Client: My target is a TetR-family transcriptional regulator from Lactobacillus hamsteri, with a Firmicutes-type C-terminal domain. The site is mostly helical, with aromatic and aliphatic side chains alongside charged ones.

The target sequence is: MAFNKNNKIAINNYCCVANISRLKFYNFFGSGLTGFFGYVLERQIKSSFSKHNHISKIFDSSLDEIAEYSDVYLQMFEQTTCAQHNEIRKKVRKALFEALKEYCFNKKGISSTVLDSVVENIYNDLFAWIVRGCEYDKNEVYRAIKVHFPILHGHRCDD

My starting 65-residue minibinder is: MEEKIMKLFKKIEKDKDLSEEDLEEMRELIAELAKKNKNSFLVRLLRWIFKVFSGFYPKDFYFKQ

Folding the sequences together gives this model.
Amino acid sequence: MAFNKNNKIAINNYCCVANISRLKFYNFFGSGLTGFFGYVLERQIKSSFSKHNHISKIFDSSLDEIAEYSDVYLQMFEQTTCAQHNEIRKKVRKALFEALKEYCFNKKGISSTVLDSVVENIYNDLFAWIVRGCEYDKNEVYRAIKVHFPILHGHRCDD
Amino acid sequence: MEEKIMKLFKKIEKDKDLSEEDLEEMRELIAELAKKNKNSFLVRLLRWIFKVFSGFYPKDFYFKQ
């Protein structure tokens, strides 16, 4: 149990590291980091869902990509303030919600409240992994995400 | 070079897209930067962006170029 990586500790490290590196990123992004990073992540989500037709493959391949570029993901989040992260979080959750909703479309629908909860949990699991530099195995993250697959595969679509 | 990188990032933020010509220019820029240091953070960042945006174009386009 790594409680020293709880939400309070992670936020503090996140903000401090971002401040140190921010001057280099301002040479490339100006004040547009939230728009840039948020859009690139949104595009990645859309691309992942277009490349595979199975939810397990979508997340497995996405975890591989995040792990491969863990330094990029970590640095991009470390460059954001807490307010900027909240904006990125909203954009990413919206994109993931829409992609999962479309994935479930050919089955009877999932409640929007349930789907929003699933999206929130998936985002939190991914973010916790990323801000630790993807230090633990991707399969631990995959197992946490996999918990939601029965809900997405049609357990709620039987009506 | 830095000016080219800044123009690229601003275009992504503003236009929400990169053309095939932009991706080719980006590939050349990555190659130039990698000559100095293949594993620099900037090179890895640009490669990640390239992978994200090139996923919407046929892969044979990038092997022909």
């Amino acid at each position: 149990m790594a409680f020293n990586k709880n939400n309070k500790i992670a936020i503090n490290n996140y903000c401090c590291v971002a401040n140190i590196s921010r001057l280099k990123f301002y040479n490339f992004f100006g004040s547009g980091l939230t728009g840039f990073f948020g859009y690139v992540l949104e595009r990645q989500i859309k691309s992942s869902f277009s490349k595979h037709n199975h939810i397990s493959k979508i997340f497995d391949s996405s975890l591989d990509e995040i792990a491969e570029y863990s330094d990029v993901y970590l640095q991009m989040f470390e460059q954001t303030t807490c307010a900027q992260h909240n904006e990125i979080r909203k954009k990413v959750r919206k994109a993931l919600f829409e992609a999962l909703k479309e994935y479930c479309f050919n089955k009877k629908g999932i409640s929007s409240t349930v789907l929003d909860s699933v999206v929130e949990n998936i985002y939190n699991d991914l973010f916790a992994w990323i801000v630790r530099g993807c230090e633990y195995d991707k399969n631990e993250v995959y197992r946490a995400i996999k918990v939601h697959f029965p809900i997405l595969h049609g357990h709620r679509c039987d009506d | 070079m830095e000016e080219k990188i800044m123009k690229l990032f601003k275009k992504i933020e503003k236009d929400k897209d990169l053309s095939e010509e932009d991706l080719e220019e980006m590939r050349e820029l990555i190659a130039e930067l990698a000559k100095k240091n293949k594993n620099s953070f900037l090179v890895r960042l640009l490669r990640w962006i390239f992978k994200v945006f090139s996923g919407f174009y046929p892969k044979d386009f990038y092997f022909k170029q």

Consultant: All the structures and binding outcomes here are computational estimates, and none has been measured. Binder helix 1 lies against target F28, F29 and F36, and the following loop reaches target Y39 and R43. Binder helix 3 meets target F36 to S47 and E68 to Q75. Each mutant alters the binder and is compared with the parent sequence, meaning the best design so far.

Client: True or false: relative to the parent sequence, E13->P with F56->V would favor binding.

Consultant: False; predicted binding is about the same. Binder E13 only grazes target F29 and G32, whereas proline rests against target G35 and F36. The smaller valine keeps F56's contact with target S47 but loses R43. A gain may offset a loss, or neither may matter much.

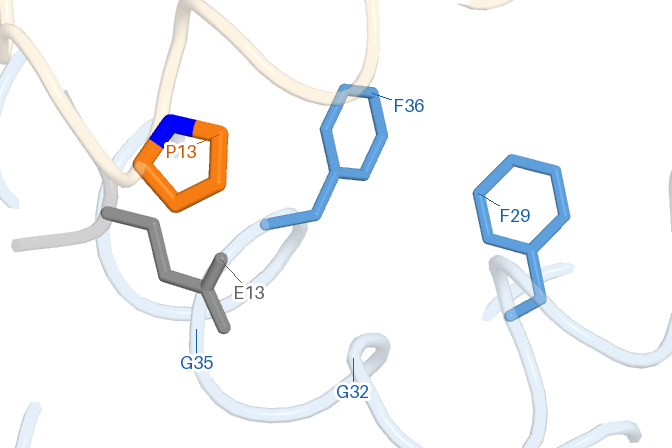
E13->P near target F29, G32, G35 and F36, with the old side chain gray, the new one orange and target residues blue. In every panel, a dashed line is a polar contact in that particular model; some don't hold up in repeat predictions, and the text doesn't count them.

Client: Does F41->Q with F56->E improve complementarity at the interface?

Consultant: No, modelled binding worsens. Glutamine hydrogen-bonds to target Q75 but gives up V72, and glutamate loses target R43 and S47. Binder G55 and Y57 gain contacts, but binder K51 loses its salt bridge to target E68 and approaches the like-charged target K51. Lost packing and poorer charge pairing may both contribute.

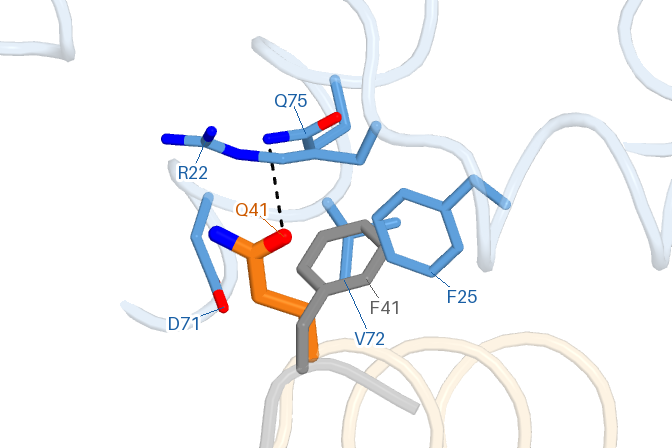
F41->Q near target D71, V72 and Q75.

Client: Give me a call on E2->T with R44->F: keep, cut, or indifferent?

Consultant: Cut; predicted binding worsens sharply. Binder E2 hardly meets target F28, but binder R44 forms a salt bridge with target D71 and a hydrogen bond to the backbone of target E68. Phenylalanine can supply neither, a plausible cause, although the mutant has no reliable bound structure to inspect.

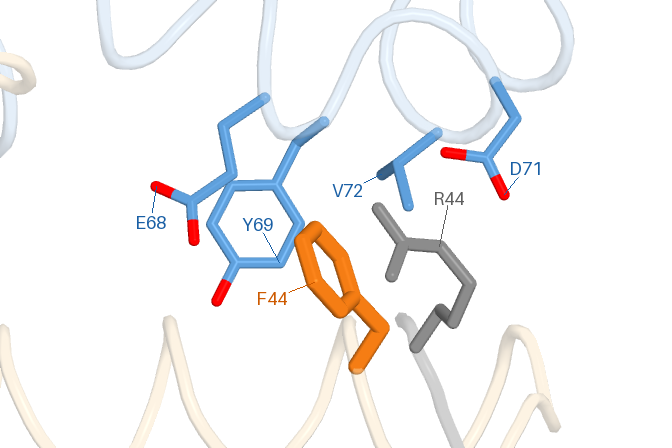
R44->F overlaid on the parent pose, near target E68, Y69, D71 and V72.

Client: In what direction, if any, would I12->A with R44->E move binding?

Consultant: Downward, by prediction. Alanine still touches target F36, as isoleucine does. Glutamate loses arginine's bonds to target E68 and D71 and only brushes Y69 and V72. An acid probably suits that acidic patch poorly, though the smaller residue at binder position 12 may also cost something.

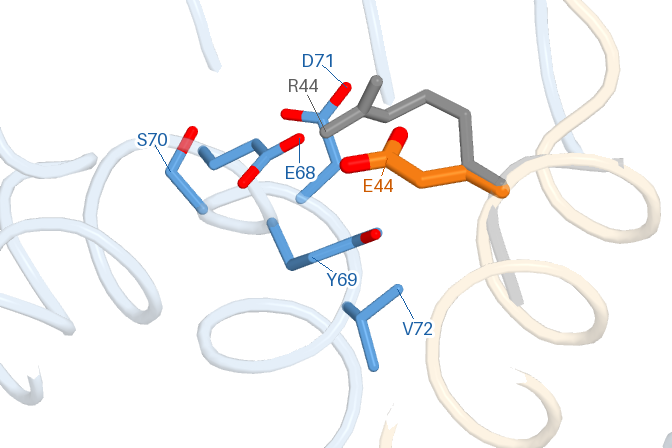
R44->E near target E68, Y69, D71 and V72.

Client: True or false: F41->R with V52->L would favor binding.

Consultant: False; it is expected to disfavor binding. Binder F41 lies against target V72 and Q75, while arginine merely skims target Y14, Q75 and E78. Leucine keeps valine's partners, target V40, R43 and Q44. That points toward lost ring packing, without clearing the bulkier leucine.

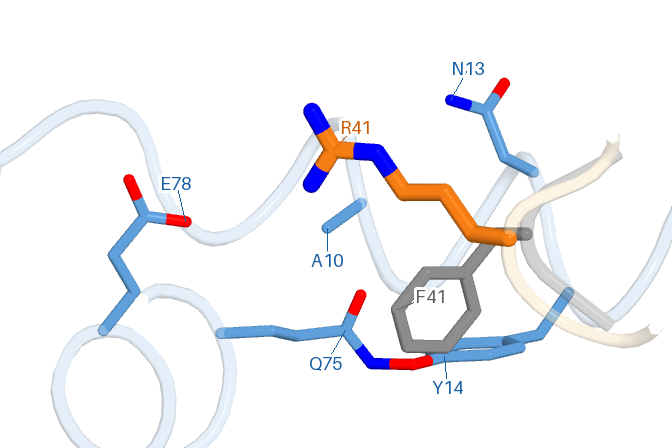
F41->R near target Y14, Q75 and E78.

Client: Does I5->V with F53->H improve the fit?

Consultant: No, computed binding worsens. Valine loses isoleucine's contact with target F28. Binder F53 covers target Y39, V40 and R43, but the more polar histidine retains only R43. Both mutations remove nonpolar contact, and a new hydrogen bond from binder W48 to target E65 apparently fails to compensate.

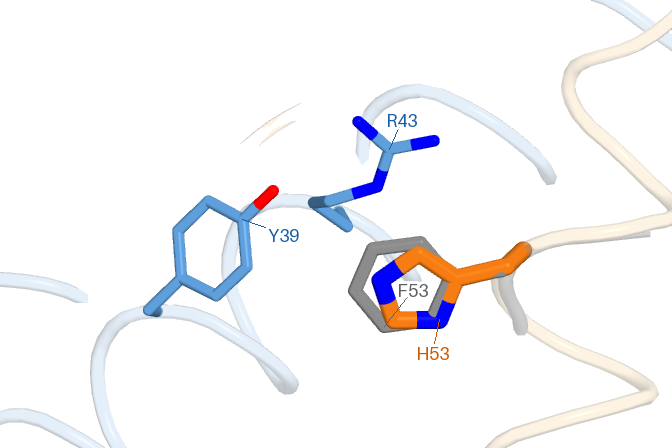
F53->H near target Y39 and R43.

Client: Keep, cut, or indifferent on E2->S with F9->E?

Consultant: Cut; predicted binding weakens. Serine gives up only a glancing touch on target F28. Binder F9 sits among target F28, F29 and F36, and glutamate keeps just the last two. Placing a charge among those hydrophobic rings is the likelier penalty.

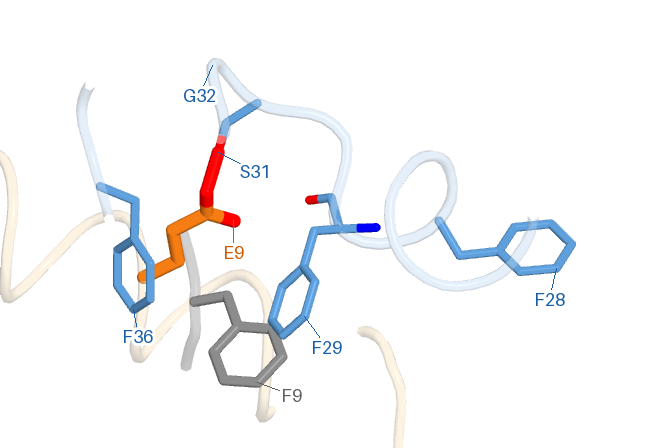
F9->E near target F28, F29 and F36.

Client: Which way, if any, would R44->F with F56->T move binding?

Consultant: Steeply downward in the prediction. The mutant cannot be placed with confidence, so its contacts are unknown. In the parent sequence, binder R44 holds target E68 and D71, and binder F56 meets target R43 and S47. Both mutants carrying R44->F fare this badly, which implicates it without isolating it.

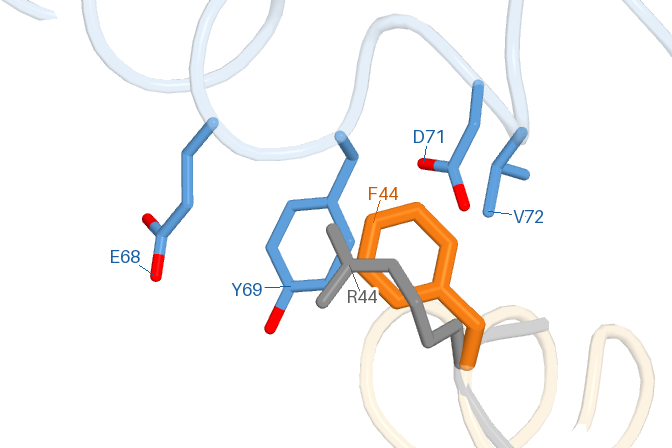
R44->F overlaid on the parent pose, beside target E68, Y69, D71 and V72.

Client: True or false: M6->T with K51->N would favor binding.

Consultant: False; modelled binding is essentially unaffected. Methionine's packing against target N27 and F28 dwindles to a light touch on F28. Asparagine replaces lysine's salt bridge to target E68 with a hydrogen bond to target Y69, suggesting that this bridge is replaceable.

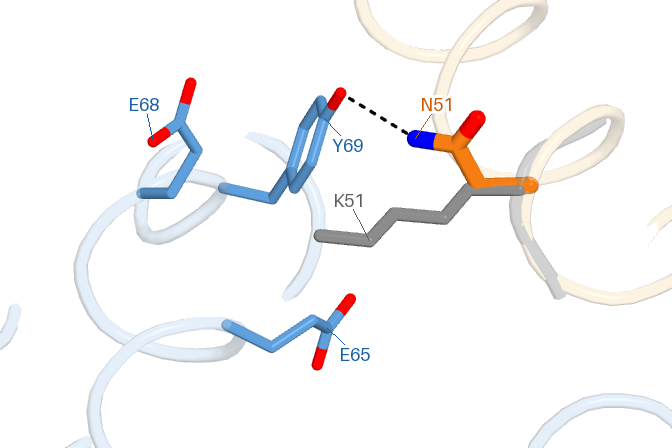
K51->N near target E65, E68 and Y69.

Client: Does K16->N with L42->A improve complementarity?

Consultant: No, predicted binding worsens. The backbone of binder K16 hydrogen-bonds to target Y39 and R43, and with asparagine only the Y39 bond remains. Binder L42 has no stable target contact, and alanine scarcely reaches target A18. The lost bond may matter, as may altered packing within the binder.

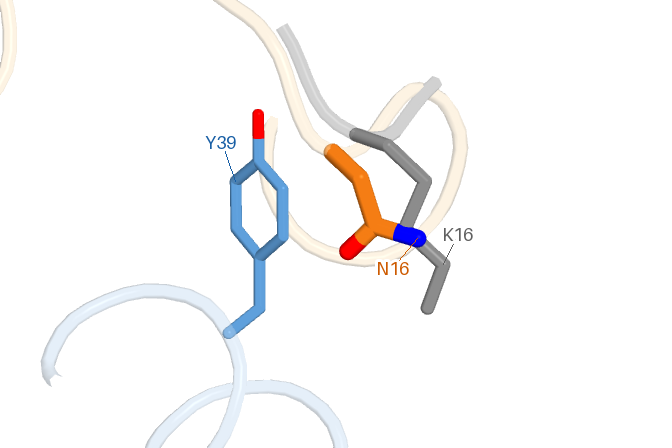
K16->N near target Y39.

Client: What is your call on D15->G with R47->K?

Consultant: Keep; predicted binding improves greatly, and this mutant replaces the starting design as the parent sequence. Binder D15 has no lasting contact, but glycine's backbone hydrogen-bonds to target Y39. Binder D17 also bonds to that tyrosine as binder K16 releases it. Binder E13 gains packing against target F28 and F36, while binder F9 leaves target F29. At binder position 47, either side chain only grazes target Y69. Glycine's flexibility plausibly lets the loop settle better, though neither mutation is tested alone.

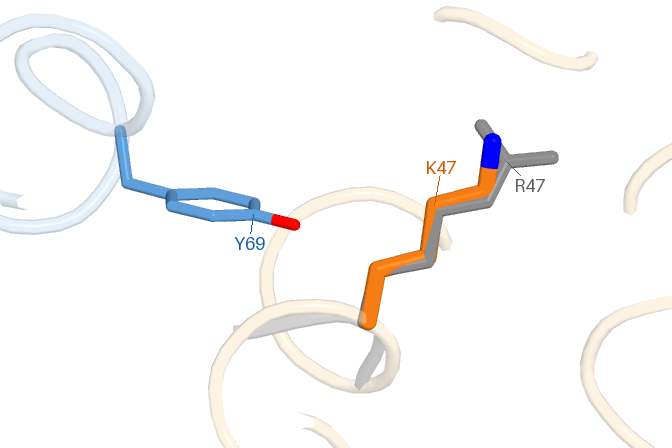
R47->K near target Y69.

Client: In what direction would E2->W with F56->L move binding?

Consultant: Upward, as computed, so both join the parent sequence. Going into this mutant, binder E2 touches target I20, hydrogen-bonds to the backbone of S21 and forms a salt bridge with K24. Tryptophan instead lays its broad ring against target S21, K24 and F25. Leucine keeps phenylalanine's current partners, target R43, K46 and S47, while binder G55 gains a backbone hydrogen bond to target S47. Either mutation could supply the benefit.

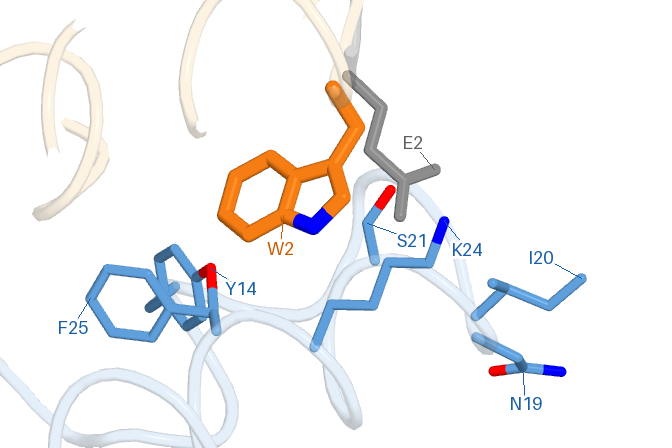
E2->W near target I20, S21, K24 and F25.

Client: True or false: W2->E with E13->A would favor binding.

Consultant: False; expected binding is about level, and the parent sequence stays. Glutamate trades tryptophan's packing for a hydrogen bond to target S21. Alanine keeps target F28 and F36 but loses G32 and G35. This cautions against crediting tryptophan alone for the previous gain.

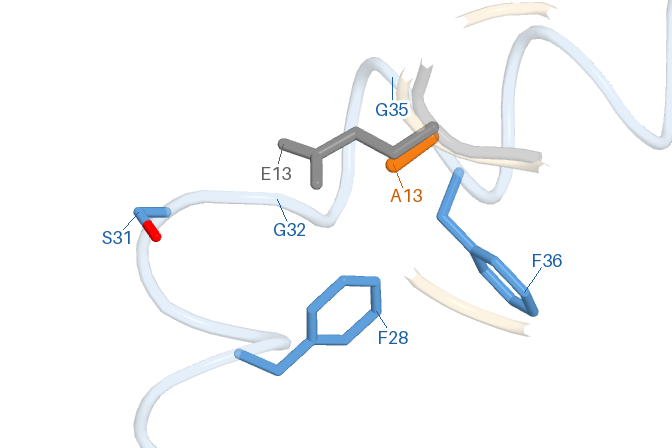
E13->A near target F28, G32, G35 and F36.

Client: Does E13->M with W48->S make the interface more complementary?

Consultant: No, predicted binding is far worse, and no dependable bound arrangement emerges. Binder W48 nestles among target F37, V40, L41, Y69, V72 and Y73, and hydrogen-bonds to Y73. Serine is too small to fill that space. Binder E13, beside target F28 and F36, is replaced in other mutants with little net effect, so losing tryptophan is the likelier cause.

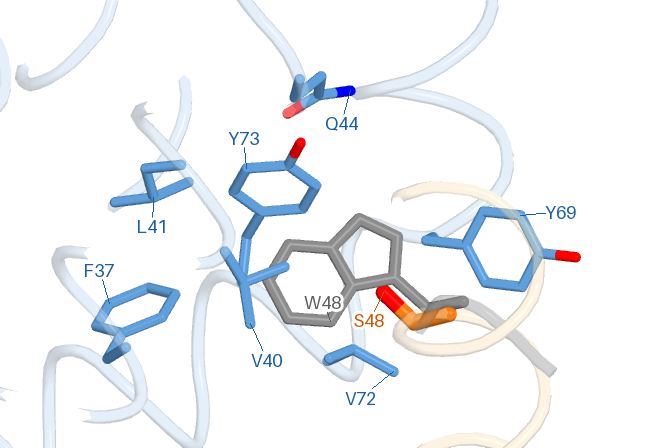
W48->S overlaid on the parent pose, near target F37, V40, L41, Y69, V72 and Y73.

Client: Keep, cut, or indifferent on L33->I with L45->A?

Consultant: Cut; modelled binding worsens. Binder L45 reaches target F25 and F29, whereas the short alanine touches target V72 instead. Leaving those rings probably hurts. Binder position 33, in helix 2, makes no consistent target contact either way, though it could affect the fold.

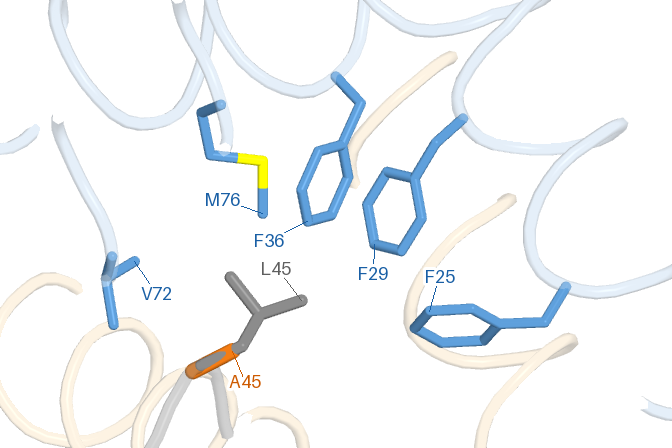
L45->A near target F25, F29 and V72.

Client: Where would F9->L with E13->L move binding?

Consultant: Downward, by prediction. Binder L9 retains target F28 and F36 but swaps F25 for F29, and binder L13 loses target G35. Elsewhere, binder W48 gains target M76, but binder I12 loses target Y39, and binder L56 loses target R43 and K46. Shape and seating seem to matter beyond hydrophobicity alone.

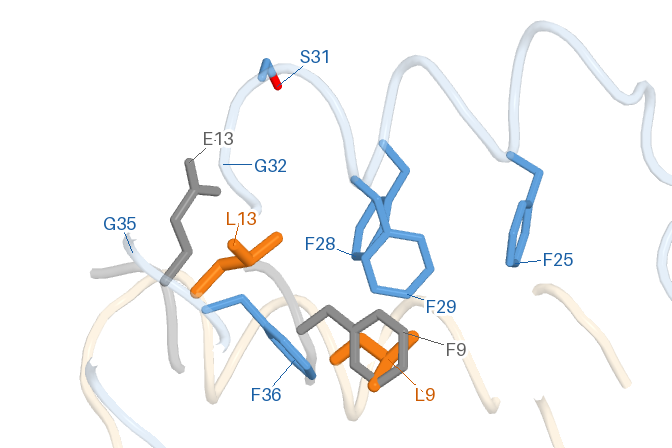
F9->L and E13->L near target F25, F28, F29, G35 and F36.

Client: Which design comes out best overall?

Consultant: The one carrying E2->W, D15->G, R47->K and F56->L. Its interface is confidently modelled, and its predicted binding is far better than the starting design's.

Its sequence is: MWEKIMKLFKKIEKGKDLSEEDLEEMRELIAELAKKNKNSFLVRLLKWIFKVFSGLYPKDFYFKQ

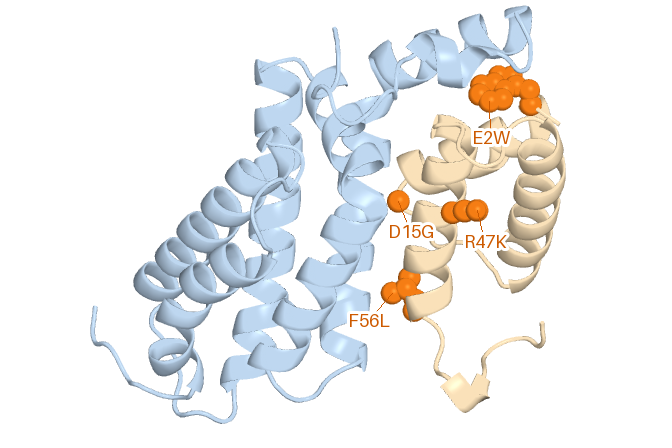
The final complex, with the target pale blue, the binder pale orange and side chains that differ from the start as orange spheres.

Client: What does this target want from a binder?

Consultant: Since the mutations come in pairs, individual roles are inferred. On binder helix 3, the predictions favor tryptophan at 48 in the hydrophobic pocket and arginine at 44 facing target E68 and D71. Around them, they favor phenylalanines at binder 41 and 53, leucine at 45 and a nonpolar residue such as leucine at 56.

On binder helix 1, they favor phenylalanine at 9 against the target's aromatic cluster. They also favor a loop that hydrogen-bonds to target Y39, best seen with binder G15 accompanied by K47. Binder positions 2, 6, 13 and 51 appear more tolerant. The predictions argue against shrinking the hydrophobic anchors, putting charges in their place, or replacing binder R44 with an acidic or aromatic side chain.